# Editing a nanobody against a Bacteroidota RNA-binding protein

The starting design is a 121-residue nanobody that the modelling cannot place with confidence on its target, an RNA-binding protein from Bacteroidota, or possibly one domain of it. Every structure here is computed, and every verdict on binding comes from those models rather than from measurement.

Target sequence: MDNRGNNQTTLKEALKAMLEHYKLKGKLNQSRIRHQWEEMMGPSIANYTRDIKLYQGKLFIIIDSAPLRQELSYGKEKIKRLLNEQLGEEAIQEVIIR

Starting nanobody: QVQLVETGGGSVQAGDSLTLSCAASERTLDNLKMGWYRQVPGKEREPVAALYPLNGSTNYADSVEGRFTISRDNAKNTMYLRMSSLKPEDTAVYYCAAKESRFLLSGLDYWGQGTQVTVSS

Here is the predicted structure of the unmutated complex.
Amino acid sequence: MDNRGNNQTTLKEALKAMLEHYKLKGKLNQSRIRHQWEEMMGPSIANYTRDIKLYQGKLFIIIDSAPLRQELSYGKEKIKRLLNEQLGEEAIQEVIIR
Amino acid sequence: QVQLVETGGGSVQAGDSLTLSCAASERTLDNLKMGWYRQVPGKEREPVAALYPLNGSTNYADSVEGRFTISRDNAKNTMYLRMSSLKPEDTAVYYCAAKESRFLLSGLDYWGQGTQVTVSS
Repeated sequence: MDNRGNNQTTLKEALKAMLEHYKLKGKLNQSRIRHQWEEMMGPSIANYTRDIKLYQGKLFIIIDSAPLRQELSYGKEKIKRLLNEQLGEEAIQEVIIR
Repeated sequence: QVQLVETGGGSVQAGDSLTLSCAASERTLDNLKMGWYRQVPGKEREPVAALYPLNGSTNYADSVEGRFTISRDNAKNTMYLRMSSLKPEDTAVYYCAAKESRFLLSGLDYWGQGTQVTVSS
């Protein structure tokens, strides 16, 4: 009986640890993008950037300029590719410019 | 690893134009922050112009804005600095640099050997 109860408890503990790891990784990757944003995009775009959020593989970039939002929308795939390369993983599946 | 080689330096008179070139050994220039820096003896290197990787935007030091233009030719794997309306205060050793951002505390930096620009009155 102990082996079956122990196996179920061990699987629960492993799943919890994995979920906590992905939560920390997501927060870390968001912080890395925020910290490097000006260095990667330049001061002009950084000055118009209100917020950057990474949630469930979606990178939300909040831009306080309608012309700049339109310009950046043409570059969403490049933004995704280069940020994932800098992060060393496929952390971003979609870029959303608002 | 990126090897950077500057060319195009020399001596000119105030008001002249000069174009510097920075040839790279790799074809990854479009994913690196690229830039030109200059150093006057006894001072630290200062940024002159930058080309940012995600959007290709540029930034210039206030002292050169309107006079200098940074550009890139990806087919030749070469970055340029076109300097016009040169002044004696632009005299310096000019370095090209490529910077690889890392998500930790520091990135990898690549520097050229430098090329001398001298502007006489």

Residues are numbered sequentially along each chain, without an antibody numbering scheme. Edits are always in the nanobody, mostly in its three binding loops, CDR1 to CDR3. Each candidate is built on, and compared with, the best design so far, called the template.

1. What does F103Y do in CDR3? Predicted affinity is lower. The edit adds a hydroxyl to an aromatic ring, but neither version settles on the target, so contacts cannot explain the drop.

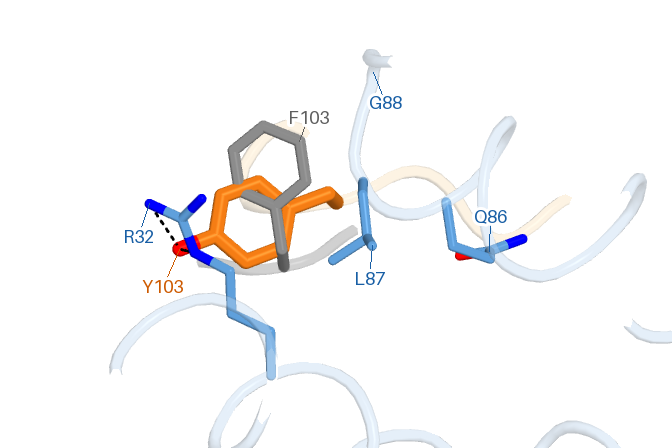
F103Y near target R32, Q86, L87 and G88, with the old side chain gray, the new one orange and target residues blue. These views use one predicted model apiece and draw its polar contacts as dashes; the discussion ignores those that don't recur across predictions.

2. How do Y52N and P53S fare in CDR2? The calculation disfavors them. Small polar side chains replace an aromatic ring and a rigid proline, and the nanobody's position stays uncertain.

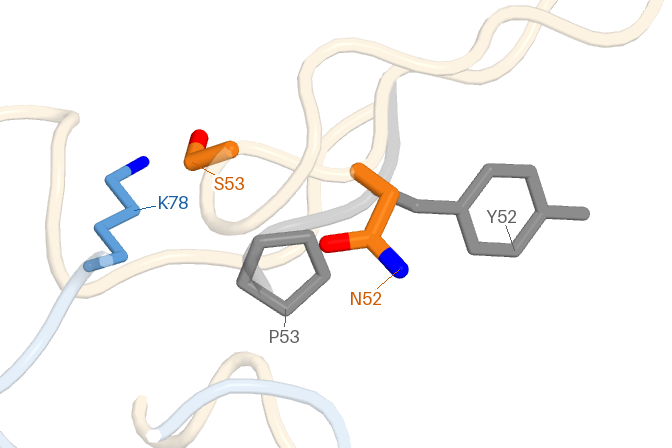
Y52N and P53S near target K78, with the old binder laid onto the new pose.

3. What about K33H in CDR1 with K99Y in CDR3? Predicted binding is reduced. Both lysines give way to rings, removing positive charge, but there is no reliable complex in which to trace the effect.

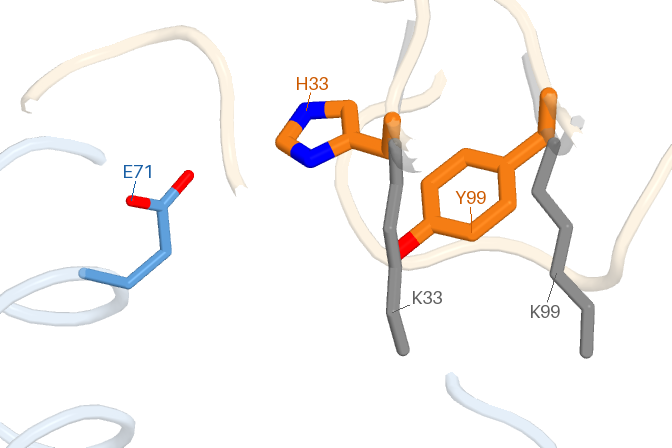
K33H and K99Y near target E71, with the old binder laid onto the new pose.

4. What happens when M34V in CDR1 joins S101L, R102S and F103Y in CDR3? Predicted binding is essentially unchanged, although a pose does emerge. L101 rests against target E39, M40 and Q86, while Y103 lies on target R32 and pairs backbones with target Q86. S102 only grazes the target, and V34 makes no lasting contact. The starting design remains the template.

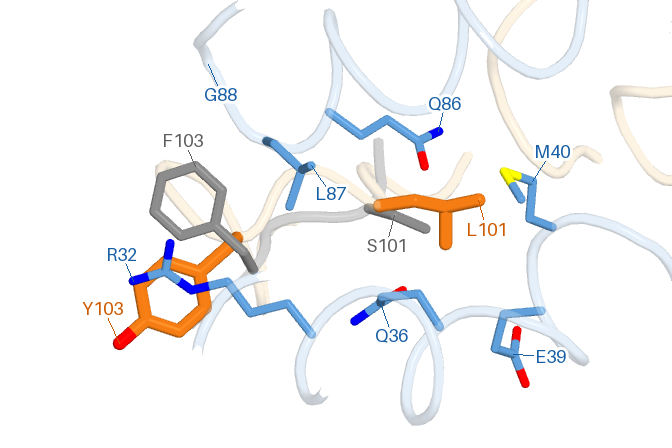
F103Y and S101L with target R32, Q36, E39, M40 and Q86 to G88.

5. How does N31H in CDR1 combine with Y52L in CDR2? The pair is expected to reduce affinity. One loop gains a ring and the other loses one, with no dependable pose to show which matters.

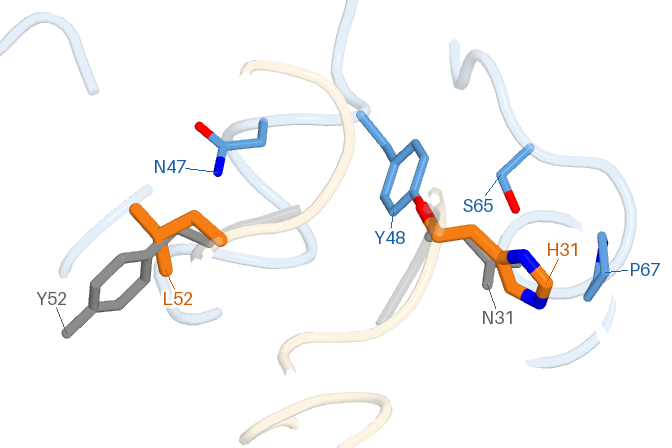
Y52L and N31H near target N47, Y48, S65 and P67, with the old binder laid onto the new pose.

6. What does a negative charge in CDR3, S101D, do? Predicted affinity falls. The placement is unresolved, but if this position sits as in candidate 4, aspartate would face the target's acidic E39 and greasy M40, both poor partners.

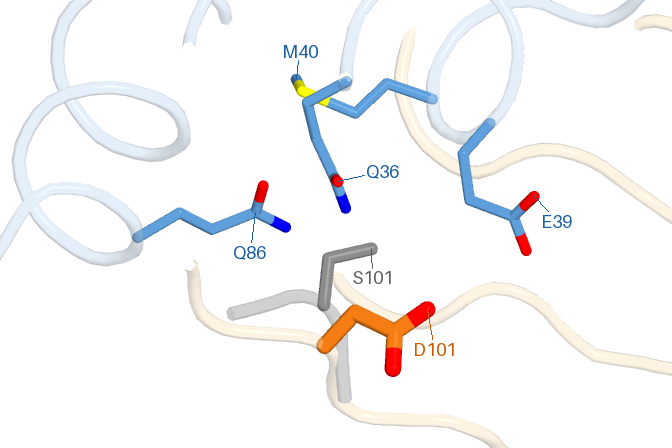
S101D near target Q36, E39, M40 and Q86.

7. What if K33H is paired with Y52N? This candidate is disfavored by the calculation. Each edit has now appeared in two losing pairs, but neither has been isolated, and no trustworthy contacts are available.

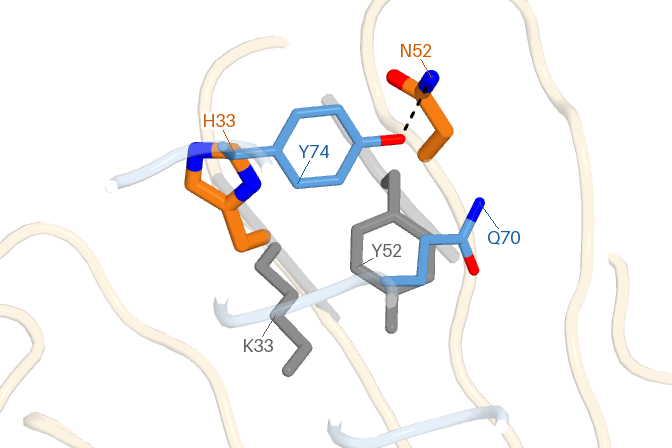
Y52N and K33H near target Q70 and Y74, with the old binder laid onto the new pose.

8. How does S101L behave alone? Predicted binding stays about level. Leucine seems better tolerated than aspartate here, yet it does not anchor the nanobody by itself and is not kept.

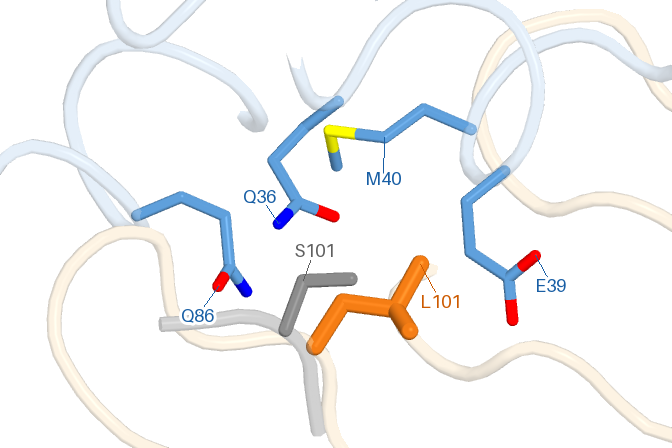
S101L near target Q36, E39, M40 and Q86.

9. What do L54V and N59F bring to CDR2? They leave predicted affinity much the same. One hydrophobic side chain shrinks and another is introduced, still without a well-defined complex, so the template stands.

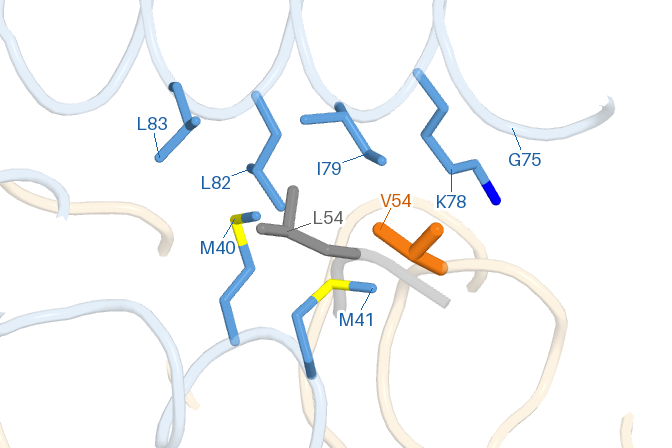
L54V near target M40, M41, G75, K78, I79, L82 and L83.

10. What comes of N55S in CDR2 together with S101L? Predicted binding is improved, and this becomes the template. The nanobody now has a defined seat. S55 touches target M41 and hydrogen-bonds to its backbone, while L101 covers target E39 and M40 and bonds through its own backbone to target Q86. Since S101L alone changed little, the gain points to N55S or the combination. A short serine may reach the target backbone more comfortably than asparagine.

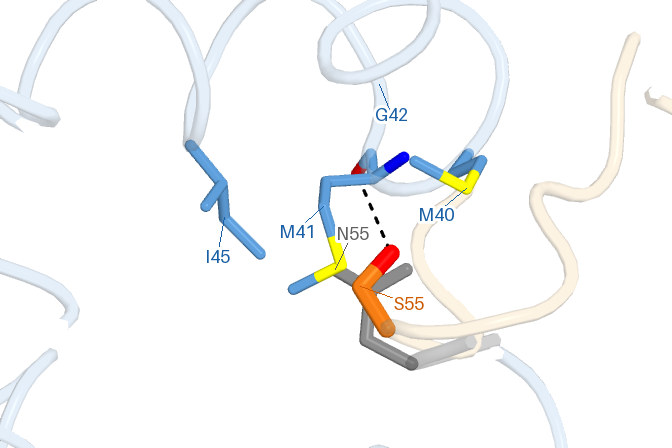
N55S with target M40, M41, G42 and I45.

11. How does the model respond to D30E in CDR1 and Y52F in CDR2? Predicted binding is about unchanged, and neither is kept. E30 retains the salt bridge to target R81 and adds contact with target L82. F52 lies on target E39, M41, G42 and P43 just as tyrosine did, suggesting that the ring matters more than its hydroxyl.

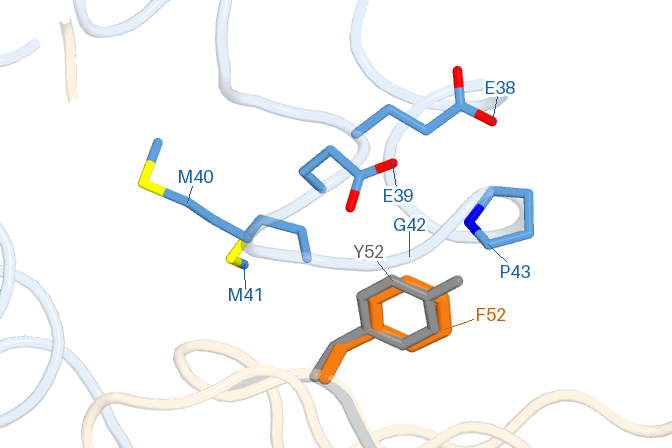
Y52F with target E38 through P43.

12. What follows from N31D in CDR1 and G107S in CDR3? Predicted affinity is higher, and both enter the template. N31 had a backbone hydrogen bond to target Q86; D31 instead forms a salt bridge with target R81 and touches target L82, despite the acidic target E85 nearby. Nanobody D30 now pairs with target K78, so neighboring acids meet two basic residues on one helix. Position 107 stays off the interface, making N31D the likelier, though unproven, cause.

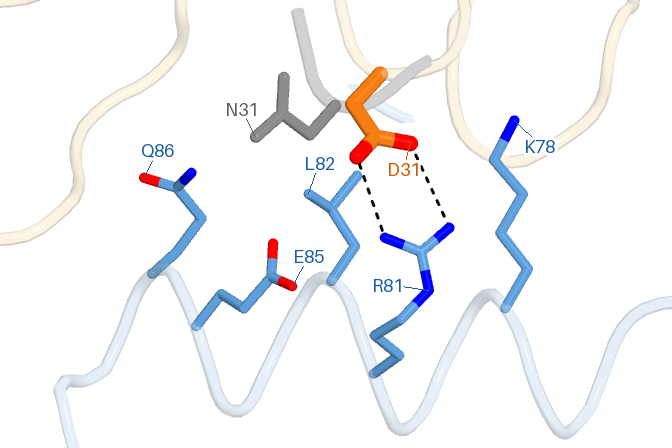
N31D with target K78, R81, L82, E85 and Q86.

13. Where do T28S and L29I in CDR1, plus F103Y and L105P in CDR3, lead? They are expected to enhance affinity, and all four are carried forward. Y103 gives up phenylalanine's contacts with target I33, M40 and L83 but hydrogen-bonds to the backbones of target R32 and Q86. Nanobody R27 gains a salt bridge to target E85, while L101 loses its bond to target Q86. The other edited positions make no consistent contact and may shape the loops. F103Y alone was disfavored in the starting design, so it cannot simply take the credit.

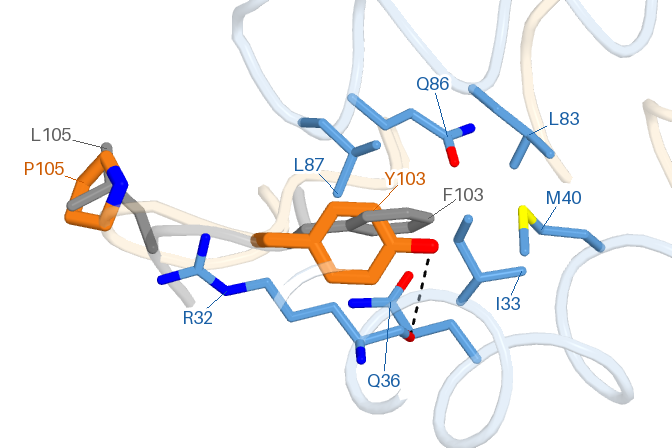
F103Y and L105P with target R32, I33, Q36, M40, L83, Q86 and L87.

14. What does L101F change in CDR3? The calculation favors it, and it joins the template. Phenylalanine keeps leucine's contacts with target E39, M40 and Q86 and extends to target Q36. Nanobody L104 also gains contact with target I33 and Q36 and a backbone hydrogen bond to target R32, though a few contacts elsewhere lapse. The broader ring probably covers this surface better and helps reseat the loop.

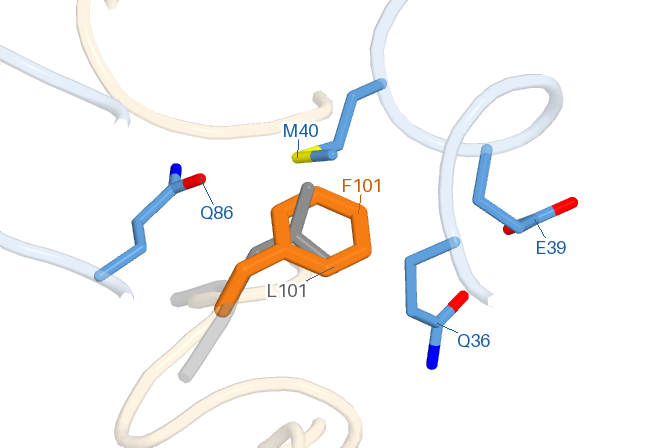
L101F with target Q36, E39, M40 and Q86.

15. How does Y52R in CDR2 fare alongside F101M, L104Y and P105Q in CDR3? Predicted affinity is far lower, and the nanobody loses its defined position. The edits remove the rings of Y52 and F101 from target E39 and M40, enlarge L104 where it nestled among target I33, M40 and L87, and replace the proline against target H35. Any of these could be responsible.

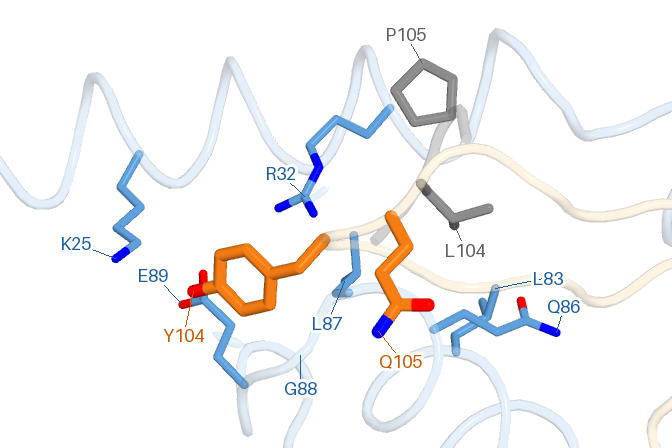
L104Y and P105Q near target K25, R32, L83 and Q86 to E89, with the variant laid onto the earlier pose.

16. What is the effect of D31N in CDR1 with Y52H in CDR2? Predicted binding is reduced. N31 hydrogen-bonds to target E85 and Q86 but gives up the salt bridge to target R81, and nanobody R27 loses its bridge to target E85. H52 bonds to the backbone of target E39 but no longer touches target M40 or P43. The new hydrogen bonds apparently do not repay the lost charge pairs and packing.

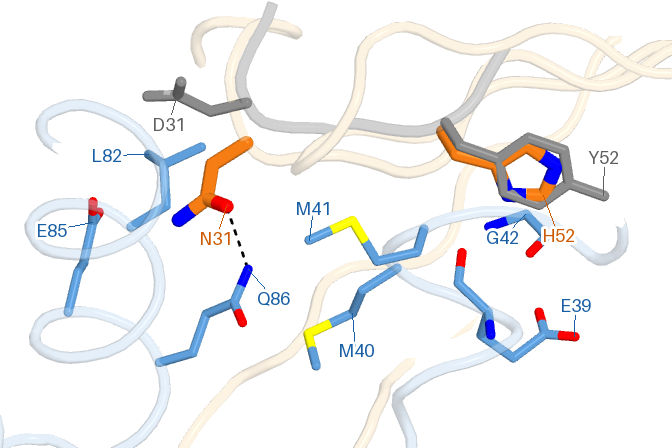
Y52H and D31N with target E39 to G42, L82, E85 and Q86.

17. What happens when P105L restores the original leucine in CDR3? It is expected to reduce affinity. Leucine keeps proline's contacts with target H35 and Q36 and adds target R32. However, F101 leaves target Q86, and L104 loses its hydrogen bond to target R32. Proline's value probably lies in holding its neighbors in place.

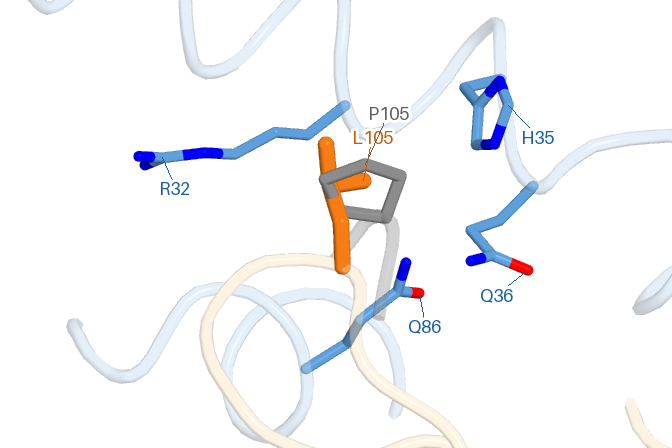
P105L with target R32, H35, Q36 and Q86.

18. What does P53Y do in CDR2? Predicted affinity drops sharply. Proline sat against target M40, its backbone hydrogen-bonded to target K78; with tyrosine, no reliable pose remains. The larger side chain may not fit, or the loop may need proline's rigidity.

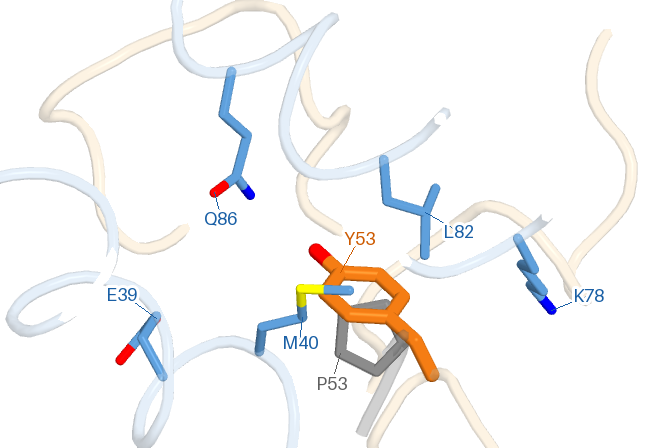
P53Y near target E39, M40, K78, L82 and Q86.

19. How do P53I, L54H and S55V in CDR2 work with F101M in CDR3? The calculation strongly disfavors them. I53 touches more of the target than proline did, but H54 leaves leucine's hydrophobic site by target M40, I79, L82 and L83 and turns toward target I45, E71 and L72. V55 has no hydroxyl to bond with the backbone of target M41, and M101 loses the ring's contacts with target Q36 and E39. These losses plausibly add up, though none is isolated.

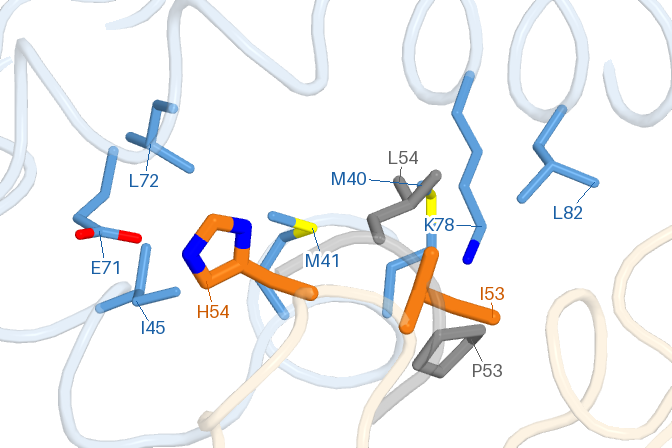
L54H and P53I with target M40, M41, I45, E71, L72, K78 and L82, with the old binder laid onto the new pose.

The best design is candidate 14, with a confidently modelled interface and far higher predicted affinity than the start. It carries T28S, L29I, N31D, N55S, S101F, F103Y, L105P and G107S.

Final nanobody: QVQLVETGGGSVQAGDSLTLSCAASERSIDDLKMGWYRQVPGKEREPVAALYPLSGSTNYADSVEGRFTISRDNAKNTMYLRMSSLKPEDTAVYYCAAKEFRYLPSSLDYWGQGTQVTVSS

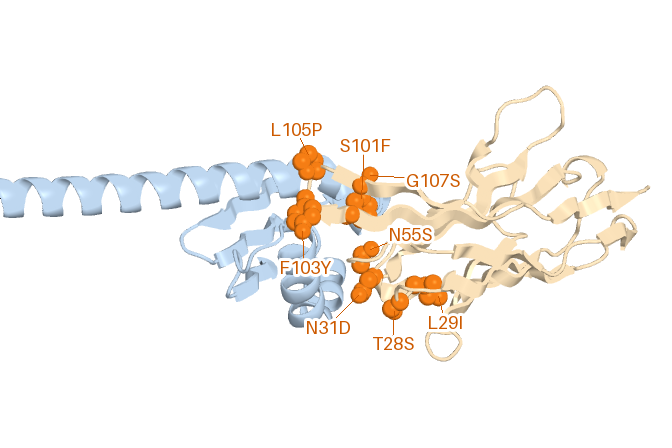
The final complex, with the target pale blue, the binder pale orange and side chains that differ from the start as orange spheres.

The predictions favor a binder that covers the hydrophobic helical surface around target M40. That means aromatic rings at nanobody position 52, over target E39 to P43, and at 101, over target Q36, E39, M40 and Q86. Leucines suit position 54, against target M41, I79, L82 and L83, and position 104, against target I33, M40 and L87. Prolines at 53 and 105 appear to hold the loops, while a small hydroxyl at 55 and the backbone of 103 and 104 supply hydrogen bonds to target M41 and Q86, respectively.

Around this core, the favored design matches charges: nanobody D30 and D31 meet target K78 and R81, and nanobody R27 and K33 meet target E85 and E39. The calculations argue against an acid at 101 and against replacing either proline with a larger residue. Less certainly, since these edits came in groups, they also discourage neutralizing D31, polar replacements at 52 or 54, and extra bulk at 104.